# Shaping a nanobody against a KTSC domain-containing protein

The target, a KTSC domain-containing protein: MAFRDFAPFTSSSIQALRYDEGTQVLQVLFNNGGVYEYYGVPARMAEEFERSESKGVFLAANLKGHYRYSRV

The starting nanobody: EVQLVESGGGLVQAGGSLRLSCAASGFTSSAVLTGWYRQAPGKQRVVVASINKNGIANYANSVKGRFTISRDNAKNTVYLQMNSLKPEDTAVYYCARIILTSSSVARSWGQGTQVTVSS

The two are predicted to dock like this:
């Protein structure tokens, strides 16, 4: 497992976003220190997320409720 | 190994001020996020304030305008200046650091310092 960091971004709620294409795991670090992993995320979805203008809006619209996740 | 030690807690009257310190022993410059959290009796630990590696701070709504997080890199210390304290701010205050590696997330917590605000 090796996460690739997203390109630099600014978000009011998200500190870091990372993706492992080999496992299809997307990892979210929130500004409050919470870390969540989303499973089964296709590479195309991660690429769209990386290009999105608002990371918080994209996460809510496209990942929450669409992919299984764990708090880690 | 890095250890975090909180200090500066105590008993204070409502309206008063306290400054908490979180000192790290060892080398700590790689953290992506450092934060202050608090836990009132019988409640879950919640974030109060955080500061990232670029010095950008975030605050819980309940403390905005009253609390300020800051960092002194020369002393490896993060501070929480707490002004206009209210009884609802009574809690054990913890600091934590988050480090991202290529394969994992590492978290370090302090032991906590008690803050008690009397009316």
């Amino acid at each position: 497992m090796a996460f690739r960091d997203f390109a630099p971004f600014t978000s009011s709620s998200i500190q870091a976003l990372r993706y492992d294409e080999g496992t299809q795991v997307l990892q979210v670090l929130f500004n409050n220190g919470g870390v969540y992993e989303y499973y089964g995320v296709p590479a195309r979805m991660a690429e769209e997320f990386e290009r999105s203008e608002s990371k918080g809006v994209f996460l809510a619209a496209n990942l929450k409720g669409h992919y299984r996740y764990s708090r880690v | 190994e890095v250890q975090l030690v909180e200090s500066g807690g105590g008993l204070v009257q409502a309206g008063g001020s306290l400054r908490l310190s979180c000192a790290a022993s060892g080398f700590t410059s790689s953290a992506v996020l450092t934060g202050w959290y608090r836990q009132a009796p019988g409640k879950q630990r919640v974030v109060v304030a955080s500061i990232n590696k670029n010095g950008i701070a975030n605050y819980a709504n309940s403390v905005k305008g009253r609390f300020t997080i800051s960092r002194d890199n020369a002393k490896n210390t993060v501070y929480l200046q707490m002004n206009s304290l209210k009884p609802e701010d009574t809690a054990v205050y913890y600091c934590a650091r988050i480090i991202l590696t290529s394969s994992s997330v590492a978290r370090s917590w302090g032991q906590g310092t008690q803050v008690t605000v009397s009316s």

The site spans target strands bearing Gln15, Arg18, Leu29, Gly33 and Val35, the loop at Asn31 and Asn32, and both ends of the chain. All three nanobody CDR loops and part of its framework meet this surface. Numbering is sequential along each chain and follows no antibody scheme.

Every structure and outcome here is a computed prediction, not a laboratory measurement. Each candidate is built on and compared with the working design, the best so far.

## Around the target's Arg18 and Asn31

T101D/S104Y alters two CDR3 residues whose backbones hydrogen-bond to target Arg18. The pair is predicted to be tolerated, with no gain, and is not kept. Asp101 retains its bond, while Tyr104 only grazes the arginine. A backbone bond probably leaves some freedom in the side chain at 101.

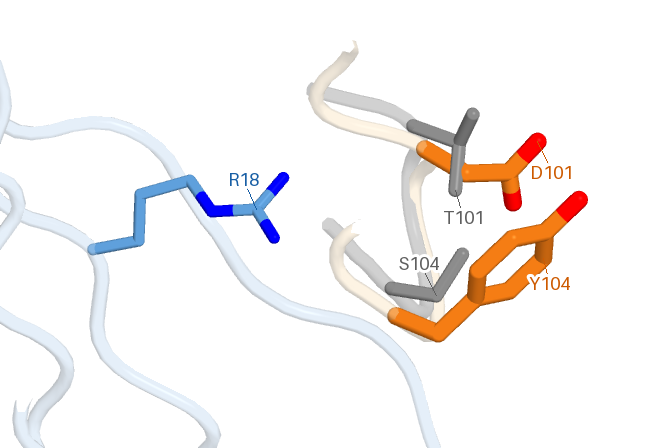
T101D/S104Y beside target Arg18, with old side chains gray, new ones orange and target residues blue. Only one of the repeated predictions is pictured each time, with dashes for its possible hydrogen bonds; the text follows the consensus of the predictions, so the two can differ.

V32Y/N58Q changes Val32 of CDR1, which lightly touches target Gln15 and Leu29, and Asn58 of CDR2, which rests on target Asn31. Predicted affinity is lower, and no reliable binding arrangement emerges. Tyrosine may be too bulky here, but either change could be responsible.

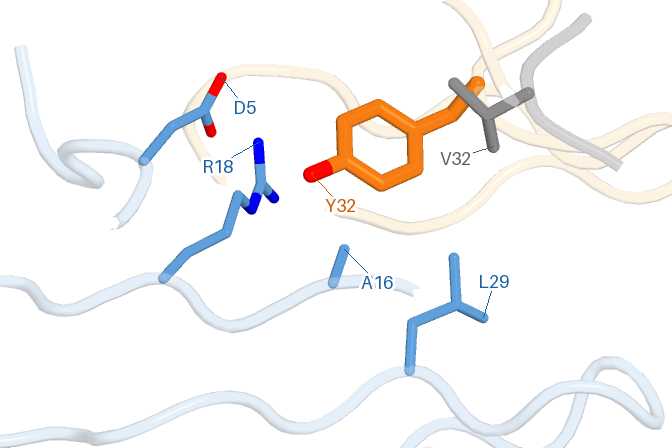
V32Y near target Asp5, Ala16, Arg18 and Leu29.

S104E/R107I replaces Ser104, bonded to target Arg18, and Arg107 of CDR3, which hydrogen-bonds to the backbone of target Gly33 and Val72. This is predicted to be severely damaging, and the complex cannot be modelled with confidence. Isoleucine's side chain cannot donate hydrogen bonds, a likely contributor.

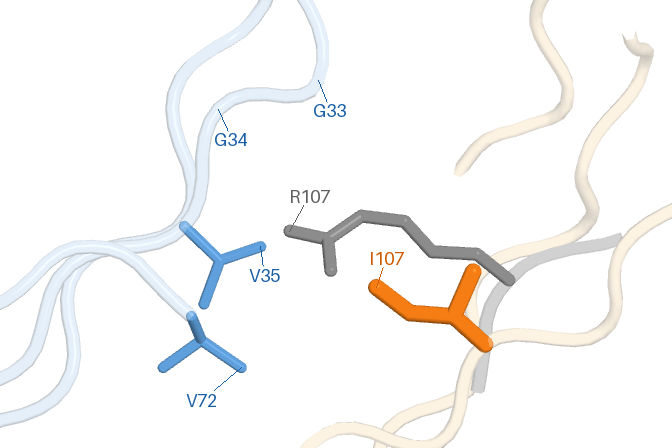
R107I near target Gly33, Gly34, Val35 and Val72.

N58F puts an aromatic ring where asparagine meets target Asn31. Predicted affinity is higher, and the change enters the working design. Phe58 lies against both Asn31 and Asn32 of the target, and binder Leu33 gains contact with target Leu29. The broad ring probably covers these flat amides better: polar residues offer packing surfaces too.

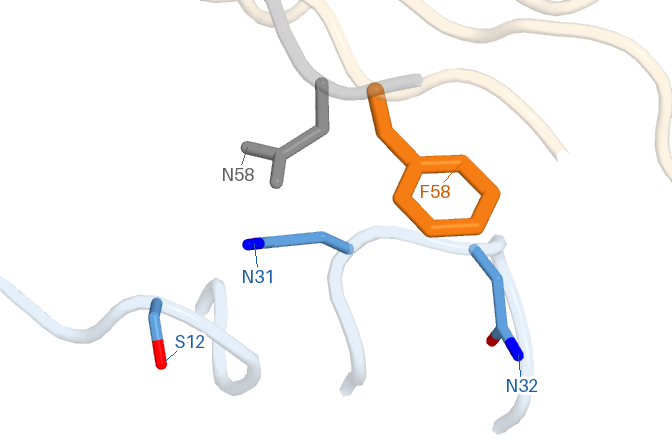
N58F near target Ser12, Asn31 and Asn32.

## CDR3 and the ends of the target chain

R107Q substitutes a neutral amide for the arginine bonded to target Gly33 and Val72. Predicted affinity falls sharply, leaving no dependable pose. Glutamine can donate hydrogen bonds, so arginine's reach or charge probably matters as well.

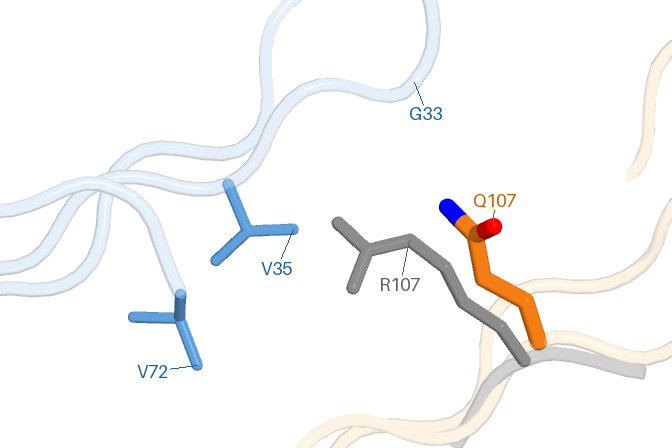
R107Q near target Gly33, Val35 and Val72.

S102G removes the side chain of a residue that pairs backbone to backbone with target Phe3. The change is predicted to be damaging. The Gly102 backbone bonds to target Arg18 instead, and binder Ser104 loses its own bond there. Glycine's flexibility may let the loop rearrange.

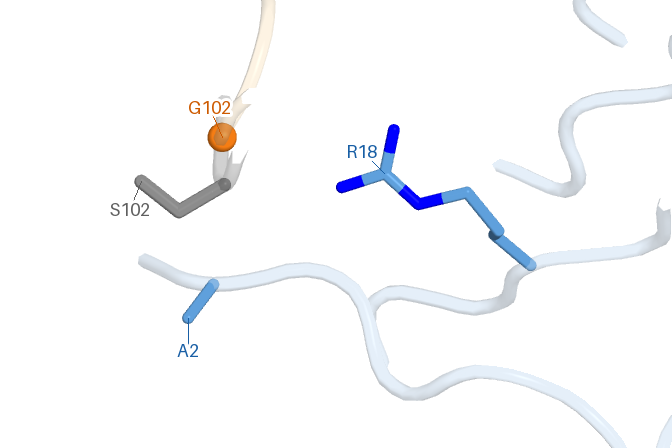
S102G near target Ala2 and Arg18.

T101L/S102R enlarges the residues whose backbones bond to target Arg18 and Phe3, respectively. This candidate is predicted to be advantageous, and both changes join Phe58 in the working design. The backbone bonds persist, and Arg102 adds packing against target Ala2. That may explain the gain, although neither change is tested alone.

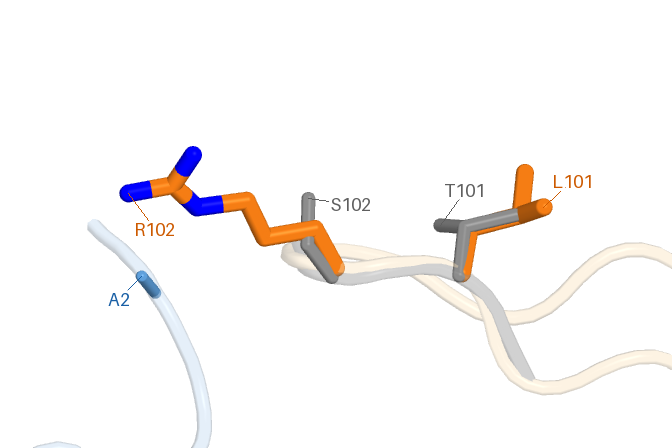
T101L/S102R beside target Ala2.

## CDR2 and CDR3 across the site

F58N/R102G replaces the ring on target Asn31 and the arginine that meets target Ala2 and Phe3. Predicted affinity is far lower, with no trustworthy placement of the nanobody. Both changes may contribute, given the earlier single changes at these positions.

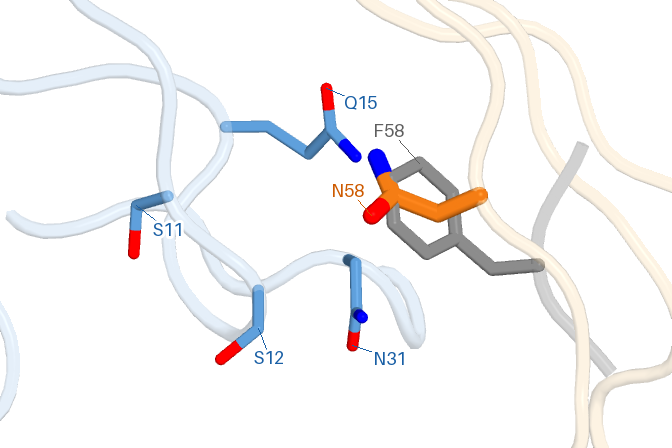
F58N near target Ser11, Ser12, Gln15 and Asn31.

N52H/R102F changes the same arginine along with Asn52 of CDR2, which touches and hydrogen-bonds to target Gln15. The pair is predicted to be very damaging. The pose is uncertain, so contacts cannot explain the loss, though histidine may fit poorly where the small amide sits.

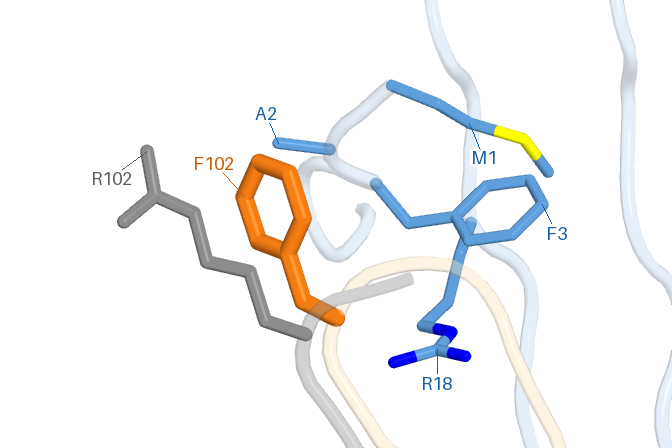
R102F laid onto the earlier design's pose, near target Met1, Ala2, Phe3 and Arg18.

F58S/I98V shrinks Phe58, on target Asn31, and Ile98 of CDR3, on target Leu29 and Gly33. A large drop in predicted affinity follows. Ser58 and Val98 scarcely reach target Asn31 and Leu29, respectively, suggesting that the smaller side chains leave gaps.

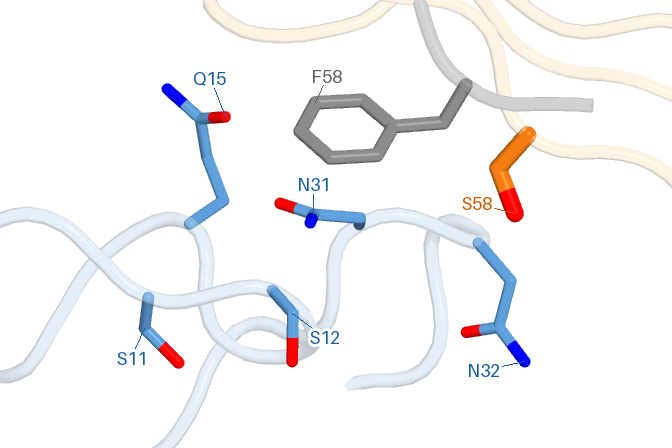
F58S near target Gln15, Asn31 and Asn32.

S103R lengthens a CDR3 residue resting against target Met1. It is predicted to be tolerated, about level with the working design, and is not adopted. Arg103 bonds to the backbone of target Met1 and contacts both Met1 and Ala2. These added contacts bring no evident benefit, perhaps because ordering a long side chain has a cost.

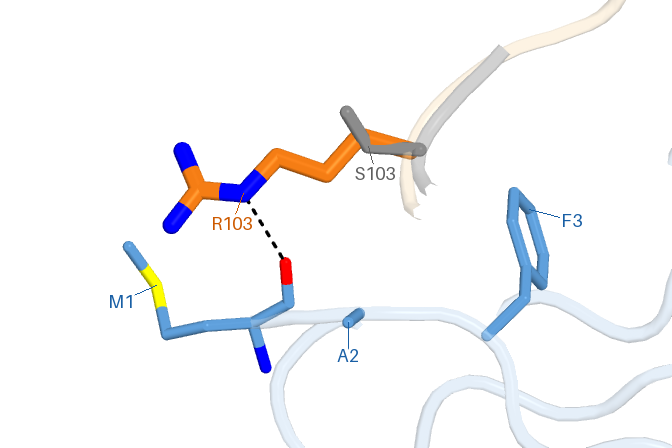
S103R beside target Met1, Ala2 and Phe3.

N52T/V105W alters the partner of target Gln15 and the CDR3 valine lying on target Val35. Predicted affinity is much lower, and the binding geometry is unresolved. Threonine may miss the hydrogen bond, or tryptophan may crowd the strand.

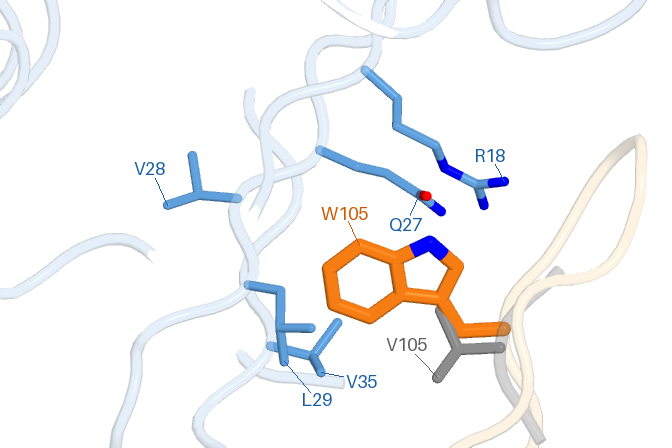
V105W near target Arg18, Gln27, Leu29 and Val35.

## Around the target's Leu29 and Gly33

I98V/R102G trims Ile98, on target Leu29 and Gly33, and Arg102, on target Ala2 and Phe3. The combination is predicted to be highly damaging. Val98 makes only glancing contacts, and Gly102 again bonds to target Arg18. Binder Leu101 and Ser104 lose their bonds to that arginine, and binder Leu100 leaves target Leu29. New contacts, including a salt bridge from binder Lys53 to target Asp5, apparently cannot offset the disturbed CDR3.

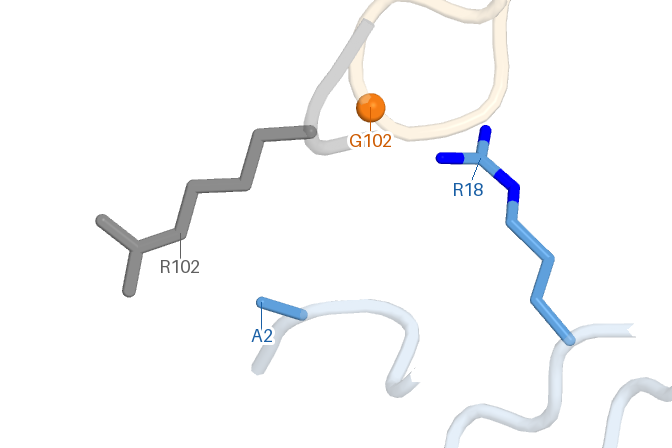
R102G near target Ala2 and Arg18.

L33Y/F58N changes Leu33 of CDR1, against target Gln15 and Asn31, and Phe58, also against Asn31. Predicted affinity drops steeply. Tyr33 spreads across more of the site and bonds to the backbone of target Asn31 and Gly33, while Asn58 bonds to target Asn31. Binder Ile98, however, loses target Leu29. Losing this packing and the ring at 58 may outweigh the new bonds.

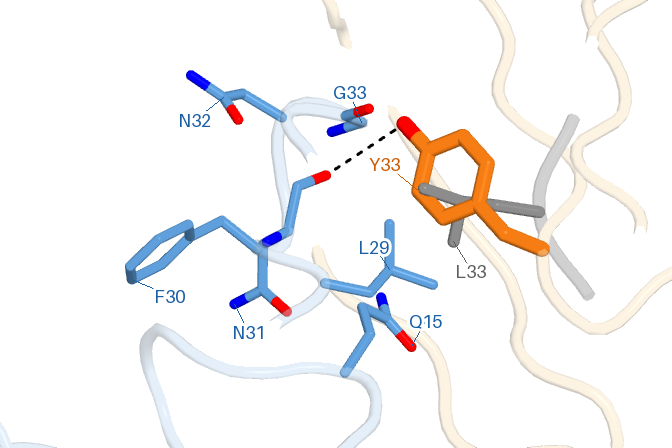
L33Y near target Gln15, Leu29, Asn31, Asn32 and Gly33.

L100Q/R102S replaces Leu100, which lies on target Arg18 and Leu29, and restores serine beside target Ala2 and Phe3. This is predicted to be strongly damaging, and no convincing pose is found. Earlier working designs accommodate Ser102, so suspicion falls on the polar Gln100, though its effect is not isolated.

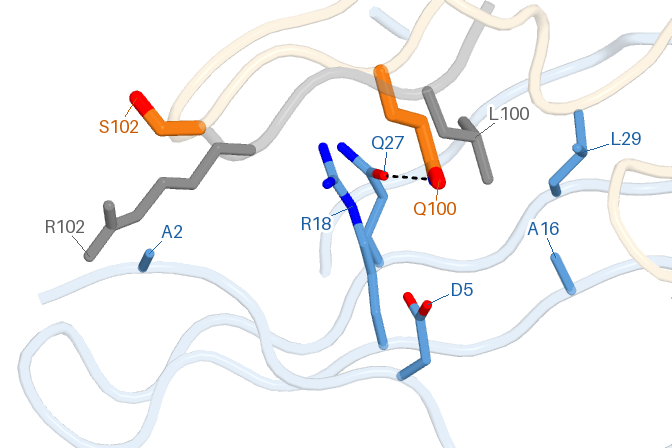
L100Q/R102S near target Ala2, Arg18 and Leu29.

R102L/R107L puts leucine in place of both the arginine at target Ala2 and Phe3 and the one bonded to target Gly33 and Val72. Predicted affinity is far lower, and the nanobody's position is uncertain. Leucine cannot reproduce the side-chain bonds at 107, plausibly part of the cause.

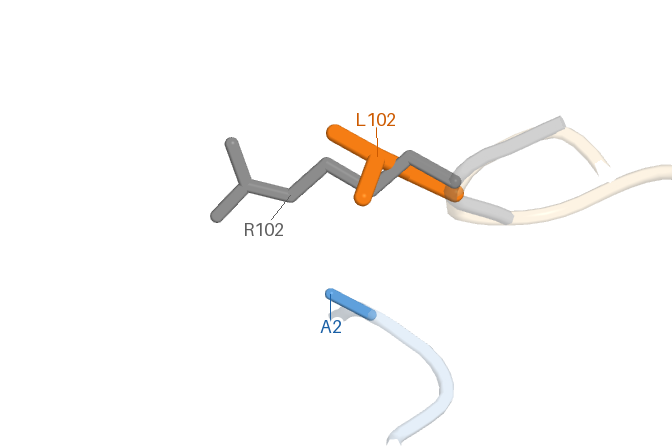
R102L beside target Ala2.

R107T gives the partner of target Gly33 and Val72 a short, hydroxyl-bearing side chain. The change is predicted to be damaging. Thr107 holds no lasting contact with the target, probably for lack of reach. The contacts do not explain why the loss is milder than with glutamine, which is tested in an earlier working design.

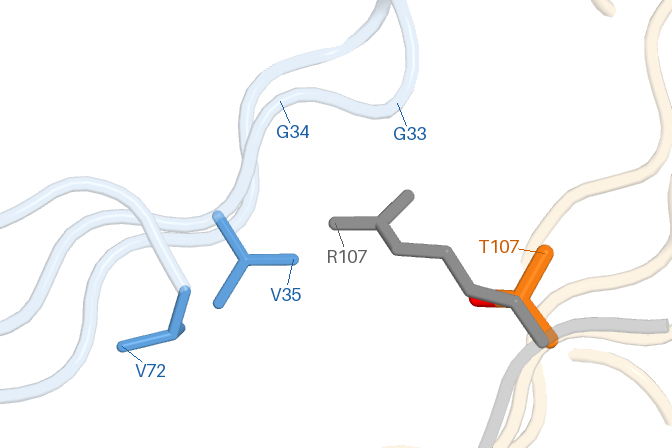
R107T near target Gly33, Gly34, Val35 and Val72.

V32I/S50T adds a carbon each to Val32, now resting on target Leu29, and Ser50 of CDR2, bonded to the backbone of target Asn31. Predicted affinity is higher, and both changes are kept. Ile32 packs against target Gln15 as well as Leu29, while Thr50 retains the bond and adds contact with target Asn32. Either or both may fill a small gap without disturbing the neighbours.

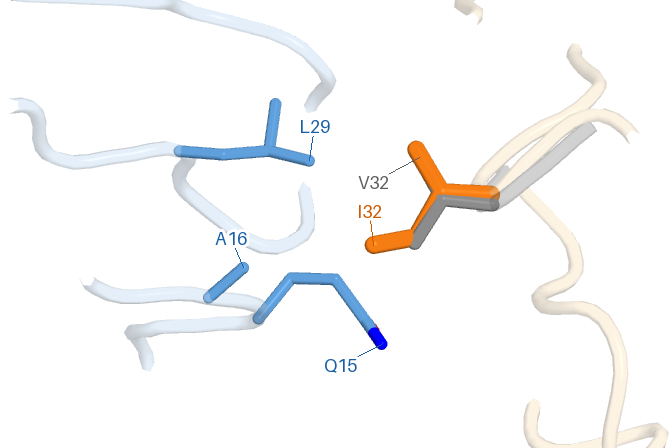
V32I near target Gln15, Ala16 and Leu29.

R102K/R107G keeps a positive charge beside target Ala2 and Phe3 and removes the side chain bonded to target Gly33 and Val72. The candidate is predicted to be severely damaging and yields no reliable complex. Loss of Arg107 is the likelier cause, judging by the single changes there.

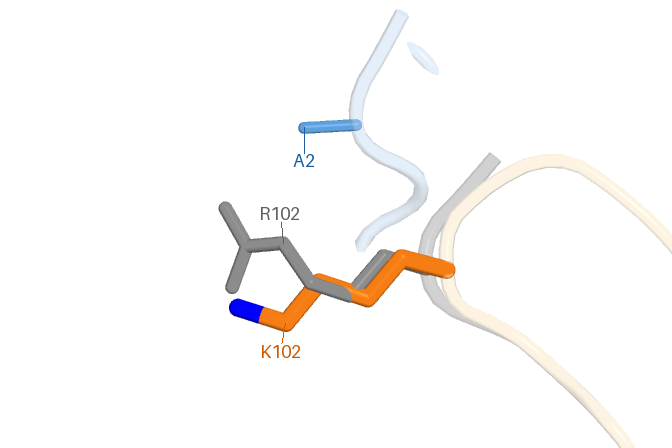
R102K beside target Ala2.

## The whole interface

The best design carries V32I/S50T/N58F/T101L/S102R. Its predicted affinity is far higher than that of the start, and its interface is modelled with moderate confidence.

Its sequence: EVQLVESGGGLVQAGGSLRLSCAASGFTSSAILTGWYRQAPGKQRVVVATINKNGIAFYANSVKGRFTISRDNAKNTVYLQMNSLKPEDTAVYYCARIILLRSSVARSWGQGTQVTVSS

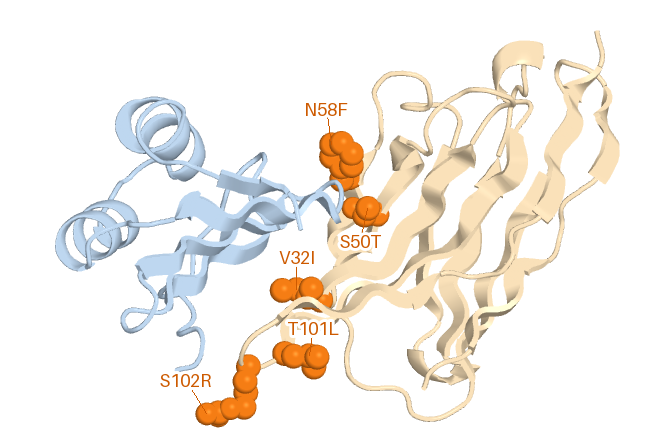
The final complex, with the target pale blue, the binder pale orange and side chains that differ from the start as orange spheres.

Around target Gln15, Asn31 and Asn32, the predictions favor an aromatic ring at binder position 58, beside hydrogen bonds from Thr50, Asn52 and framework Tyr37. Over the target strands, they favor medium-sized aliphatic side chains: binder Ile32, Leu33, Ile98, Leu100 and Val105.

Elsewhere in CDR3, they favor the long, charged Arg107 for the backbone of target Gly33 and Val72, and a loop whose own backbone bonds to target Phe3 and Arg18. Leu101 with Arg102 is the best pairing tried, while positions 101, 103 and 104 show some latitude.

The predictions argue most directly against replacing Arg107, placing glycine at 102 or returning 58 to asparagine. Paired changes also caution against shrinking Ile98, making 100 polar, replacing Asn52, or putting large rings at 32, 33 or 105. Added contacts seem to help only when the existing packing and backbone bonds survive.